# Substitutions in a minibinder for a Halomonas Panacea domain protein

The target is the antitoxin SocA-like Panacea domain-containing protein from Halomonas.

Target sequence: MANVLNIANYLLAKAAASEGERAKLSNLKLQKLLYYVQGFHAVLLKRPAFDDRIEAWMHGPVIPTVYHHYKDHGNAQIPAIMPLEEVEIDEETAELVDEVFNVYAQHSAWHLRNLTHEEDPWINRFDANSGSSEIKLEDLEAFFPSLLE

Starting binder: QPQEEIDDAIDEFLTNPDLWAMTPRERLRELERLREQFSPDLQELYDKQGIDVRPFILDGGDADWLR

Predicted complex (target, then binder):
Amino acid sequence: MANVLNIANYLLAKAAASEGERAKLSNLKLQKLLYYVQGFHAVLLKRPAFDDRIEAWMHGPVIPTVYHHYKDHGNAQIPAIMPLEEVEIDEETAELVDEVFNVYAQHSAWHLRNLTHEEDPWINRFDANSGSSEIKLEDLEAFFPSLLE
Amino acid sequence: QPQEEIDDAIDEFLTNPDLWAMTPRERLRELERLREQFSPDLQELYDKQGIDVRPFILDGGDADWLR
């Protein structure tokens, strides 16, 4: 099990070494990237990348612990706090995160948000009245194979 | 592609720090100005998807989403 903040720091370090849209990593975008990391990790590596709860909020999946950790940045780009090679992350997870970053970080935060609104994990768990229903690992395991060819 | 063009424009709008110095009423006017910049075909697509941006900009970006 990786610490979710280690994965977040890894993503931020990749953004800092990138250009264009991939370099722009706000709190909103970070949440979407972590959601995709967990989903693909669960189906491709047969275990979760992190144990933290994912919830279906109005603007897509959110990991509340990570959201609140970076909340002081508002909508601004979050800076990396360490170089990529210093992030504690196992090689298998890092390779998966690299691929997720390559595929999804090219999109803006708002585009990723809209993609999640068309996907069963968010659709099935979002409740406008409560706004905090959990997206469970089995929800990701049921849906994410459809994104693999 | 047209949808991603709209999404990118909205994202750029939301990440402009000047927006968050405005009042909520001013933010809504700026959102309408963004819409007016789209071609007619893009405006139609923008309008059909429903604008979920309004709650976000009315809360000043500070609100816990859906708290």

All structures and binding effects here are computed predictions, not measurements.

## Helix 4 and its neighbouring loop

Problem: Determine whether predicted binding rises after changing the binder's glutamine 49 to threonine and aspartate 62 to glycine.

Solution: No, it falls. Gln49 in helix 4 only grazes target Asn114, as the loop residue Asp62 does target Lys71. The variant cannot be placed reliably on the target, and neither substitution can be singled out. The starting design remains the baseline.

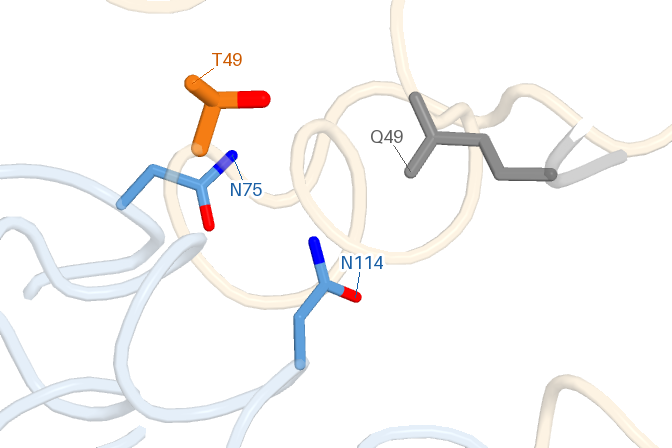
Glutamine 49 to threonine, overlaid on the baseline pose near target Asn75 and Asn114, with the old side chain gray, the new one orange and target residues blue. Here and below, any dashes link polar atoms that lie close in one sampled model; a bond that most other predictions lack is treated as absent in the text.

Problem: Would the binder be expected to bind better or worse with glutamine 49 to threonine alone?

Solution: Worse, apparently. The pose is again uncertain, so this substitution does harm by itself. Threonine is shorter and branches near the backbone, which may cost both reach and helix stability.

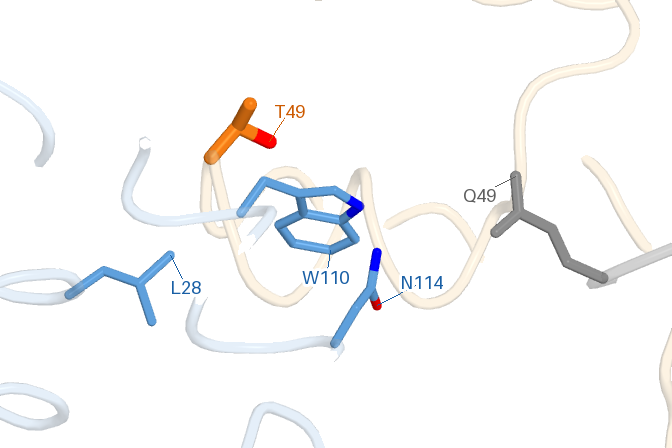
Glutamine 49 to threonine, overlaid on the baseline pose near target Leu28, Trp110 and Asn114.

Problem: Any predicted binding penalty from glutamine 49 to glutamate?

Solution: Yes, a penalty, and no dependable pose emerges. Glutamate keeps glutamine's length but adds a charge and cannot donate a side-chain hydrogen bond, suggesting that the neutral amide matters beside target Asn114.

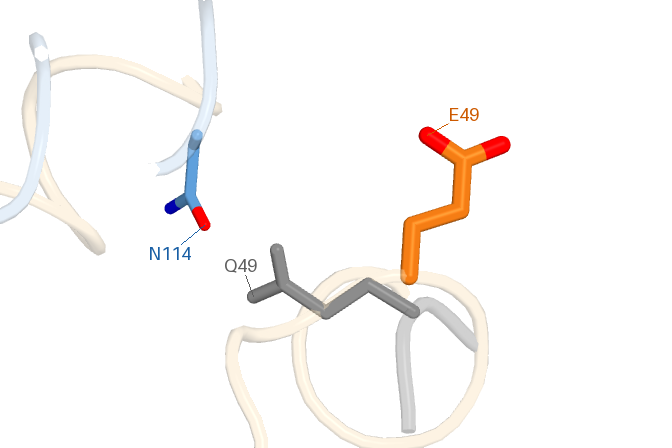
Glutamine 49 to glutamate, overlaid on the baseline pose beside target Asn114.

## Helix 1 and the patch around target Met58

Problem: Does modelled binding rise after changing glutamate 4 to proline?

Solution: No, it falls. Glu4 in helix 1 hydrogen-bonds to target His107 and rests against target His111, whereas the variant has no trustworthy placement. Proline cannot supply that bond and may also distort the start of the helix.

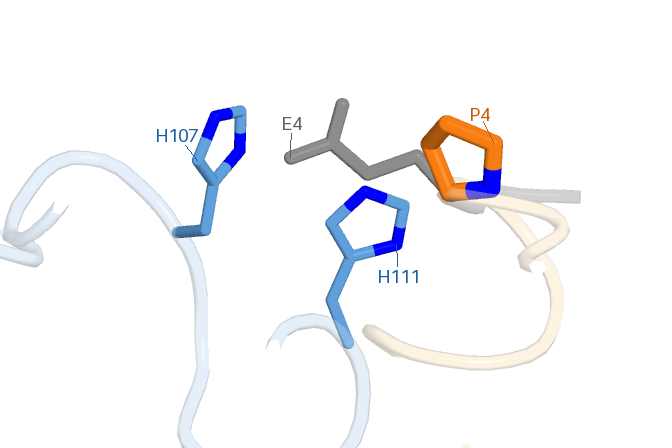
Glutamate 4 to proline, overlaid on the baseline pose beside target His107 and His111.

Problem: Is predicted binding better or worse after proline 55 to arginine?

Solution: Far better, and this variant becomes the baseline. Both residues lie against target Met58 from helix 4. Elsewhere, the backbone of binder Leu14 gains a hydrogen bond to target Asn75, while binder Trp65 loses contact with target His59. Removing proline may let the helix settle more favorably, though the contacts alone hardly explain so large a gain.

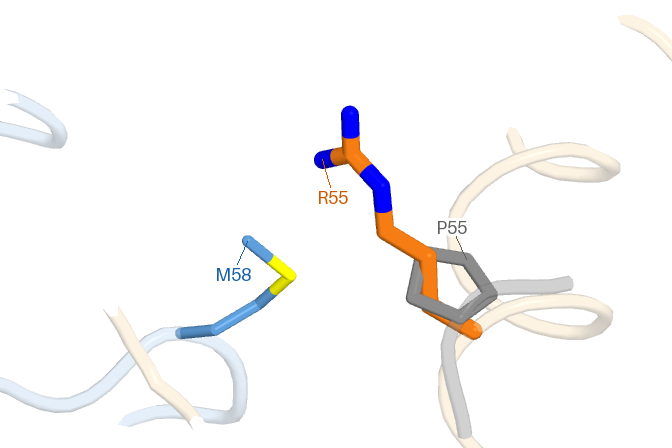
Proline 55 to arginine beside target Met58.

Problem: Any computed binding penalty from aspartate 11 to leucine?

Solution: Yes, a large one. Asp11 in helix 1 sits near the like-charged target Glu21, but it also touches target Ser108 and Trp110 and hydrogen-bonds to the backbone of target Ala109 and Trp110. Leucine's side chain cannot make those bonds, and the pose becomes unreliable. The bonds probably outweigh any repulsion.

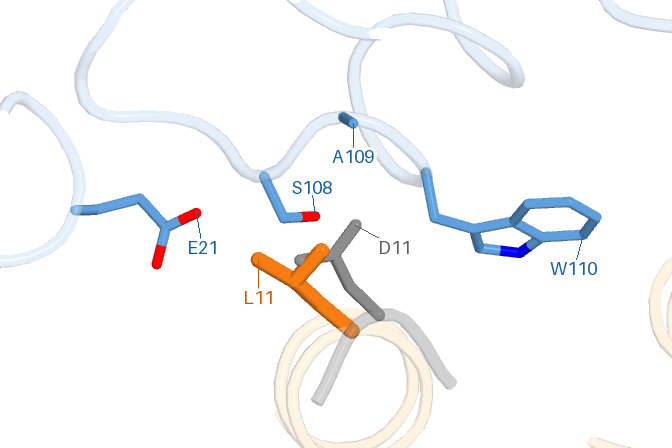
Aspartate 11 to leucine among target Glu21, Ser108, Ala109 and Trp110.

Problem: Determine whether expected binding rises after leucine 66 to isoleucine.

Solution: No, it stays about level, so the baseline keeps leucine. This loop position trades contact with target Trp57 for contact with target Met58, plausibly an even exchange of hydrophobic surfaces.

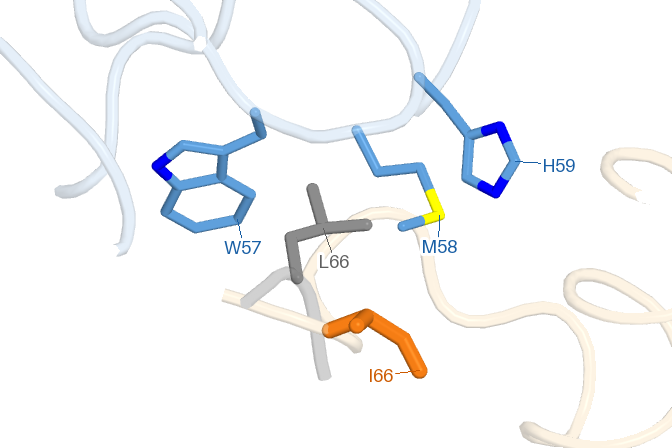
Leucine 66 to isoleucine near target Trp57, Met58 and His59.

Problem: Would modelled binding be better or worse after arginine 55 to phenylalanine?

Solution: Worse. Phenylalanine meets target Met58 as arginine and proline do, so that contact does not explain the preference. Arginine's flexible chain and charged tip may suit a partly exposed site better than either ring.

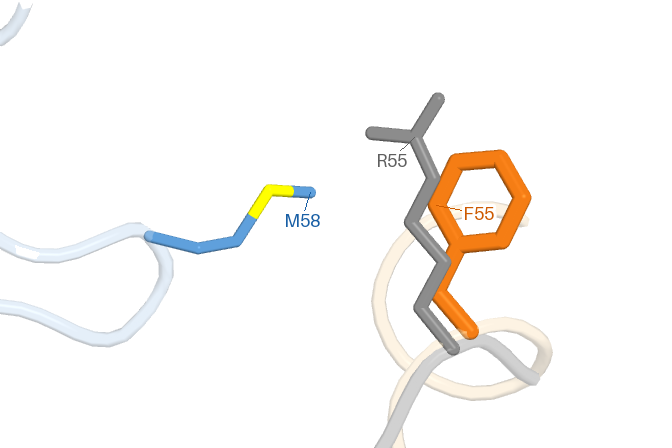
Arginine 55 to phenylalanine beside target Met58.

## The helices around target Trp110

Problem: Any predicted binding penalty from isoleucine 10 to serine?

Solution: Yes, a heavy one. Serine in helix 1 still touches target Trp110, but binder Trp20 loses contact with target Asn75. Binder Gln49 also loses the hydrogen bonds it makes to target Trp110 and Asn114 in the present baseline. Isoleucine's hydrophobic bulk probably holds the tryptophan in position for neighbouring interactions.

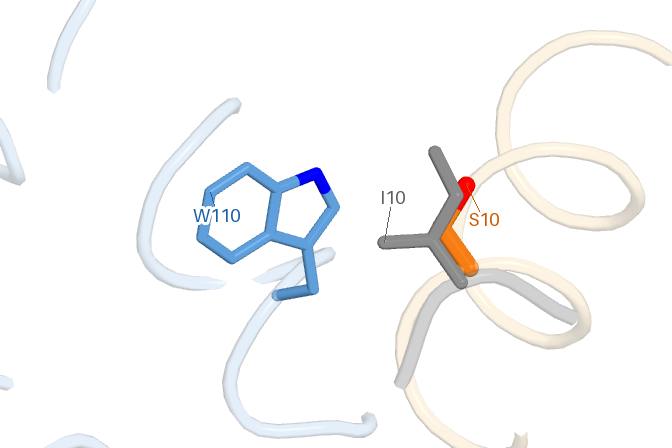
Isoleucine 10 to serine beside target Trp110.

Problem: Does computed binding rise after aspartate 7 to arginine together with glutamine 49 to tyrosine?

Solution: No, it falls sharply. Asp7 in helix 1 lies against target Trp110 and His111 and hydrogen-bonds to target His111 and Asn114, right beside the bonds from binder Gln49. The variant has no credible pose. Larger side chains may crowd this network, but their separate effects are unknown.

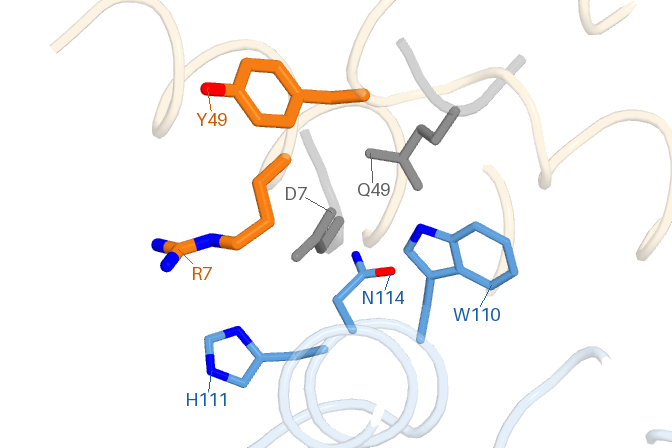
Aspartate 7 to arginine and glutamine 49 to tyrosine near target Trp110, His111 and Asn114.

Problem: Is the binder expected to bind better or worse after leucine 14 to valine and phenylalanine 56 to glycine?

Solution: Much worse, and its placement becomes uncertain. Leu14 in helix 1 leans on target Trp110, while Phe56 in helix 4 spans target Leu28, His59, Asn75 and Trp110. Both substitutions remove hydrophobic surface and can weaken a helix, so either could be responsible.

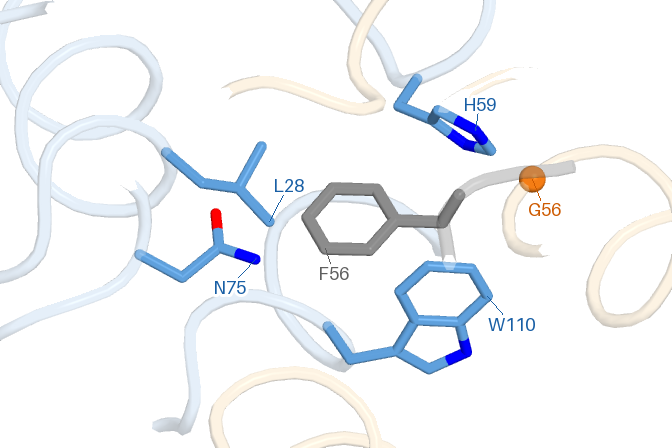
Phenylalanine 56 to glycine among target Leu28, His59, Asn75 and Trp110.

Problem: Any modelled binding penalty from valine 53 to alanine with phenylalanine 56 to tyrosine?

Solution: Yes, a penalty. Val53 in helix 4 sits against target Trp110, which alanine scarcely reaches. Tyr56 adds a hydrogen bond to target Asn75 but loses target Leu28. Binder Leu66 gains a backbone bond with target Met58, while the bonds from binder Leu14 to target Asn75 and binder Gln49 to target Trp110 disappear. The new bonds apparently fail to offset the combined losses.

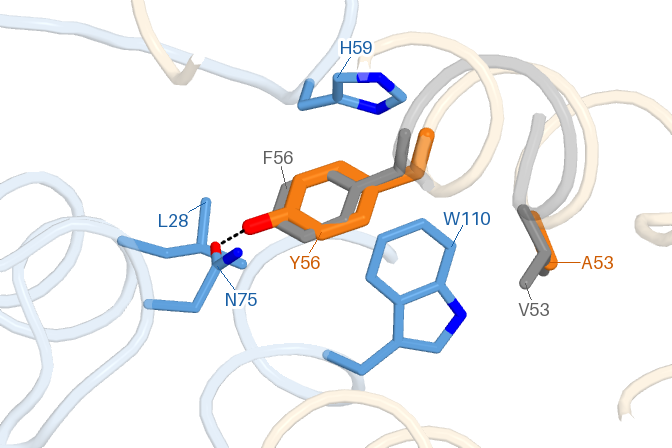
Valine 53 to alanine and phenylalanine 56 to tyrosine near target Leu28, His59, Asn75 and Trp110.

Problem: Determine whether predicted binding rises after aspartate 8 to asparagine.

Solution: Yes, it rises, and Asn8 joins Arg55 in the baseline. Both the old and new residues hydrogen-bond to target Ser108, so the contacts offer no explanation. Perhaps shedding a charge eases repulsion along the very acidic helix 1.

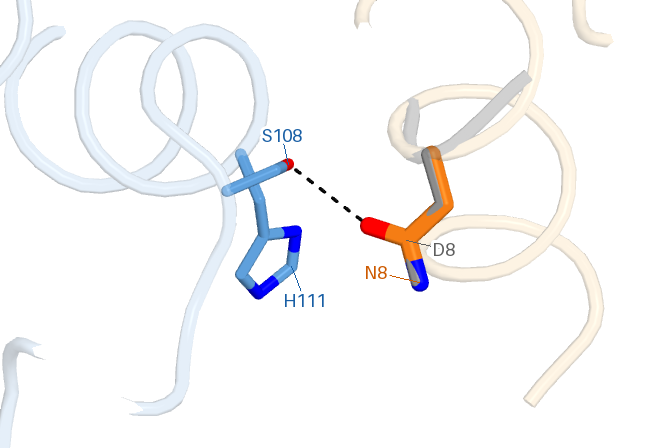
Aspartate 8 to asparagine beside target Ser108 and His111.

Problem: Would computed binding be better or worse after aspartate 7 to tyrosine and phenylalanine 56 to isoleucine?

Solution: Far worse. Tyr7 touches target Trp110, His111 and Asn114 without aspartate's hydrogen bonds, and Ile56 no longer reaches target Leu28 or Asn75. Among other shifts, binder Glu4 loses its bond to target His107, and binder Asp52 rests on target Trp110 instead of Arg113. Lost polar bonds, the missing ring at position 56, or both may account for the drop.

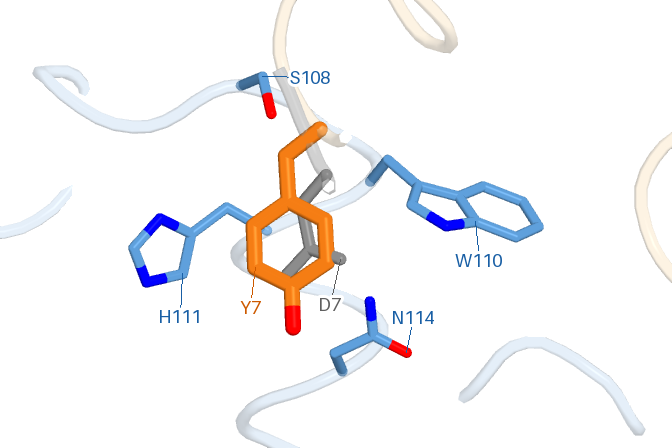
Aspartate 7 to tyrosine near target Ser108, Trp110, His111 and Asn114.

Problem: On this baseline, is any binding penalty expected from glutamine 49 to threonine?

Solution: Yes, a severe one. Gln49 hydrogen-bonds to target Trp110 and Asn114, whereas threonine keeps no lasting contact with the target. It is probably too short to bridge the gap.

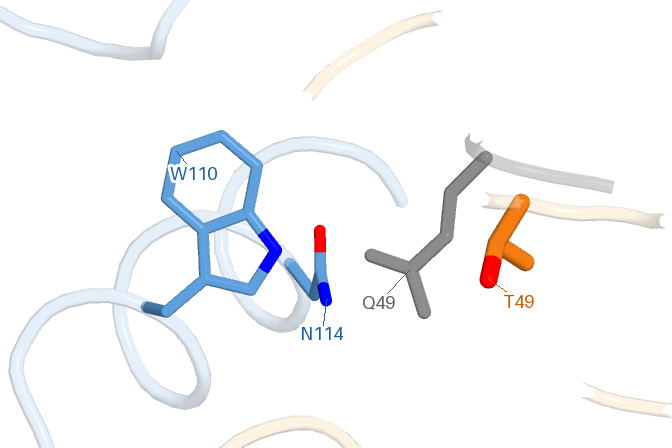
Glutamine 49 to threonine beside target Trp110 and Asn114.

## The binder's C-terminal loop and the polar contacts

Problem: Does modelled binding rise after alanine 63 to glycine and leucine 66 to arginine?

Solution: Yes, it rises, and both loop substitutions enter the baseline. Gly63 preserves the backbone hydrogen bond to target Tyr67. Leu66 lies against target Met58 in the outgoing baseline, while Arg66 lies against target Trp57. Binder Trp65 gains contact with target Asn27, and binder Asp11 with target Ala109. Arginine often pairs well with aromatic rings and glycine may relax the loop, but neither is tested alone.

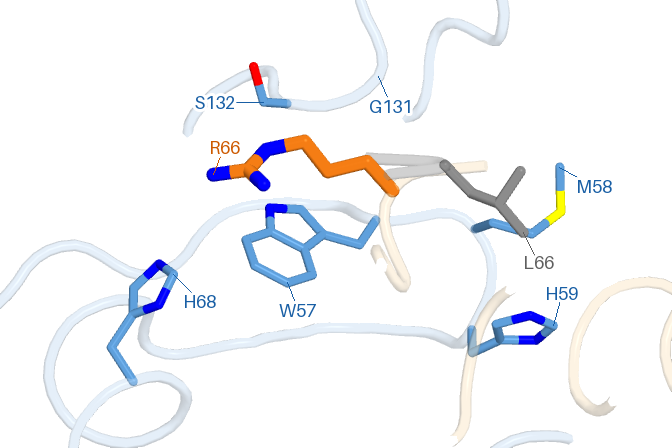
Leucine 66 to arginine near target Trp57, Met58, His59 and His68.

Problem: Is predicted binding better or worse after threonine 15 to alanine?

Solution: Worse. Thr15 in helix 1 only brushes target Ser26, Asn75 and Ala76, and alanine holds no consistent contact. Binder Trp65 picks up target Val62, but binder Leu14 loses its backbone bond to target Asn75. Threonine may help align that neighbouring bond.

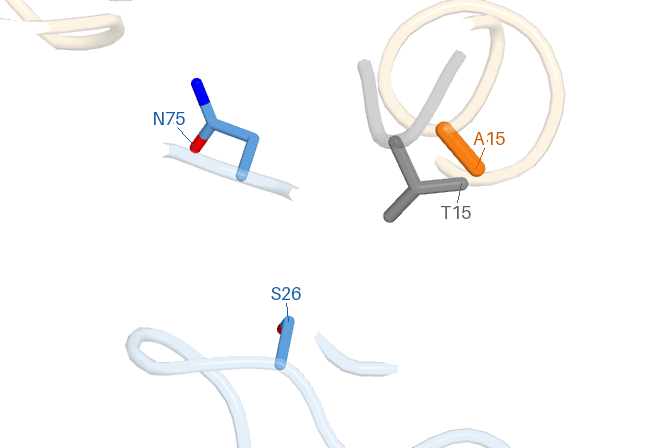
Threonine 15 to alanine beside target Ser26 and Asn75.

Problem: Any computed binding penalty from aspartate 62 to glycine alone?

Solution: Yes, a large one, and the variant cannot be positioned with confidence. Asp62's glancing contact with target Lys71 does not explain this. Aspartate may shape the loop or attract the lysine from a distance, and a glycine next to binder Gly63 could leave the loop too mobile.

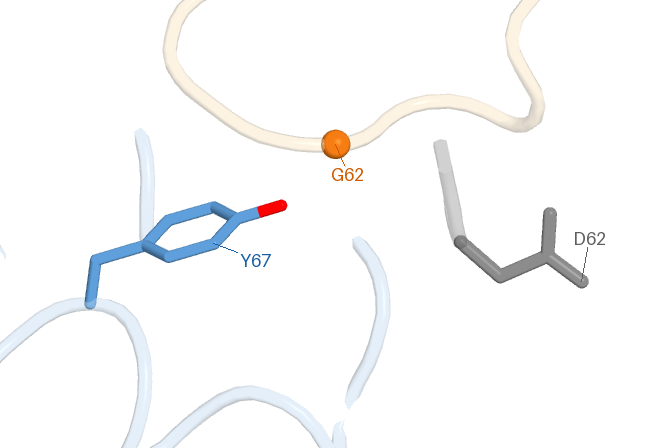
Aspartate 62 to glycine, overlaid on the baseline pose near target Tyr67.

Problem: With Gly63 and Arg66 in the binder, does predicted binding rise after glutamine 49 to threonine?

Solution: No, it falls steeply. The hydrogen bonds to target Trp110 and Asn114 vanish and the binder shifts. Binder Asp11 stops packing against target Trp110, and binder Leu14 and Gly63 lose their backbone bonds to target Asn75 and Tyr67, respectively. Gln49 appears to help orient the whole interface.

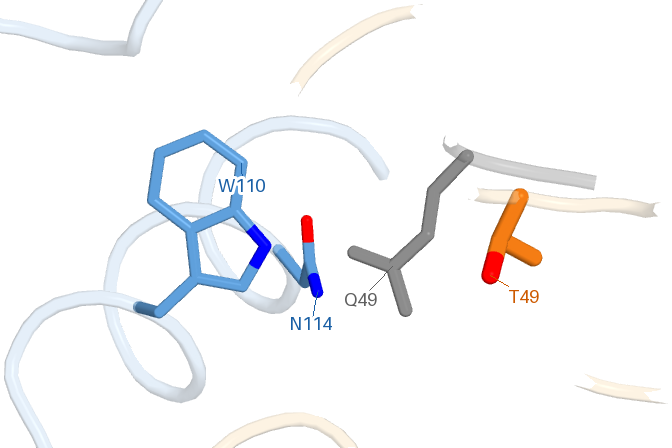
Glutamine 49 to threonine near target Trp110 and Asn114.

## What this target wants from a binder

The best design carries aspartate 8 to asparagine, proline 55 to arginine, alanine 63 to glycine and leucine 66 to arginine. It is predicted to bind far better than the starting design, through a confidently modelled interface.

Final binder: QPQEEIDNAIDEFLTNPDLWAMTPRERLRELERLREQFSPDLQELYDKQGIDVRRFILDGGDGDWRR

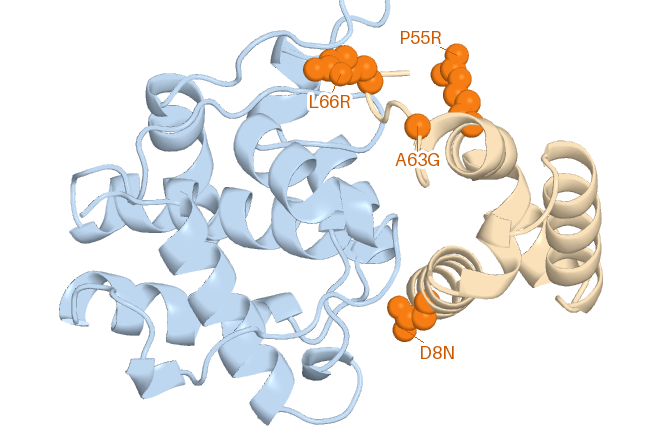
The final complex, with the target pale blue, the binder pale orange and side chains that differ from the start as orange spheres.

The predictions favor a hydrophobic cradle for target Trp110, built from binder Ile10, Leu14, Val53 and Phe56, although only Ile10 is tested alone. Around it they favor well-fitted polar groups on the binder: Glu4 for target His107, Asp7 for target His111 and Asn114, neutral Asn8 for target Ser108, Asp11 for the target backbone, and the long amide of Gln49 for target Trp110 and Asn114.

Beside target Met58, they prefer arginine at binder position 55 to proline or phenylalanine. In the binder's loop, they favor Gly63 and Arg66 as a pair, with Trp65 and Arg66 both against target Trp57.

They disfavor shrinking the cradle, placing proline at positions 4 or 55, and trading hydrogen-bonding side chains for bulk or hydrophobicity. They also favor keeping binder Thr15 and Asp62, whose faint contacts understate the predicted cost of replacing them.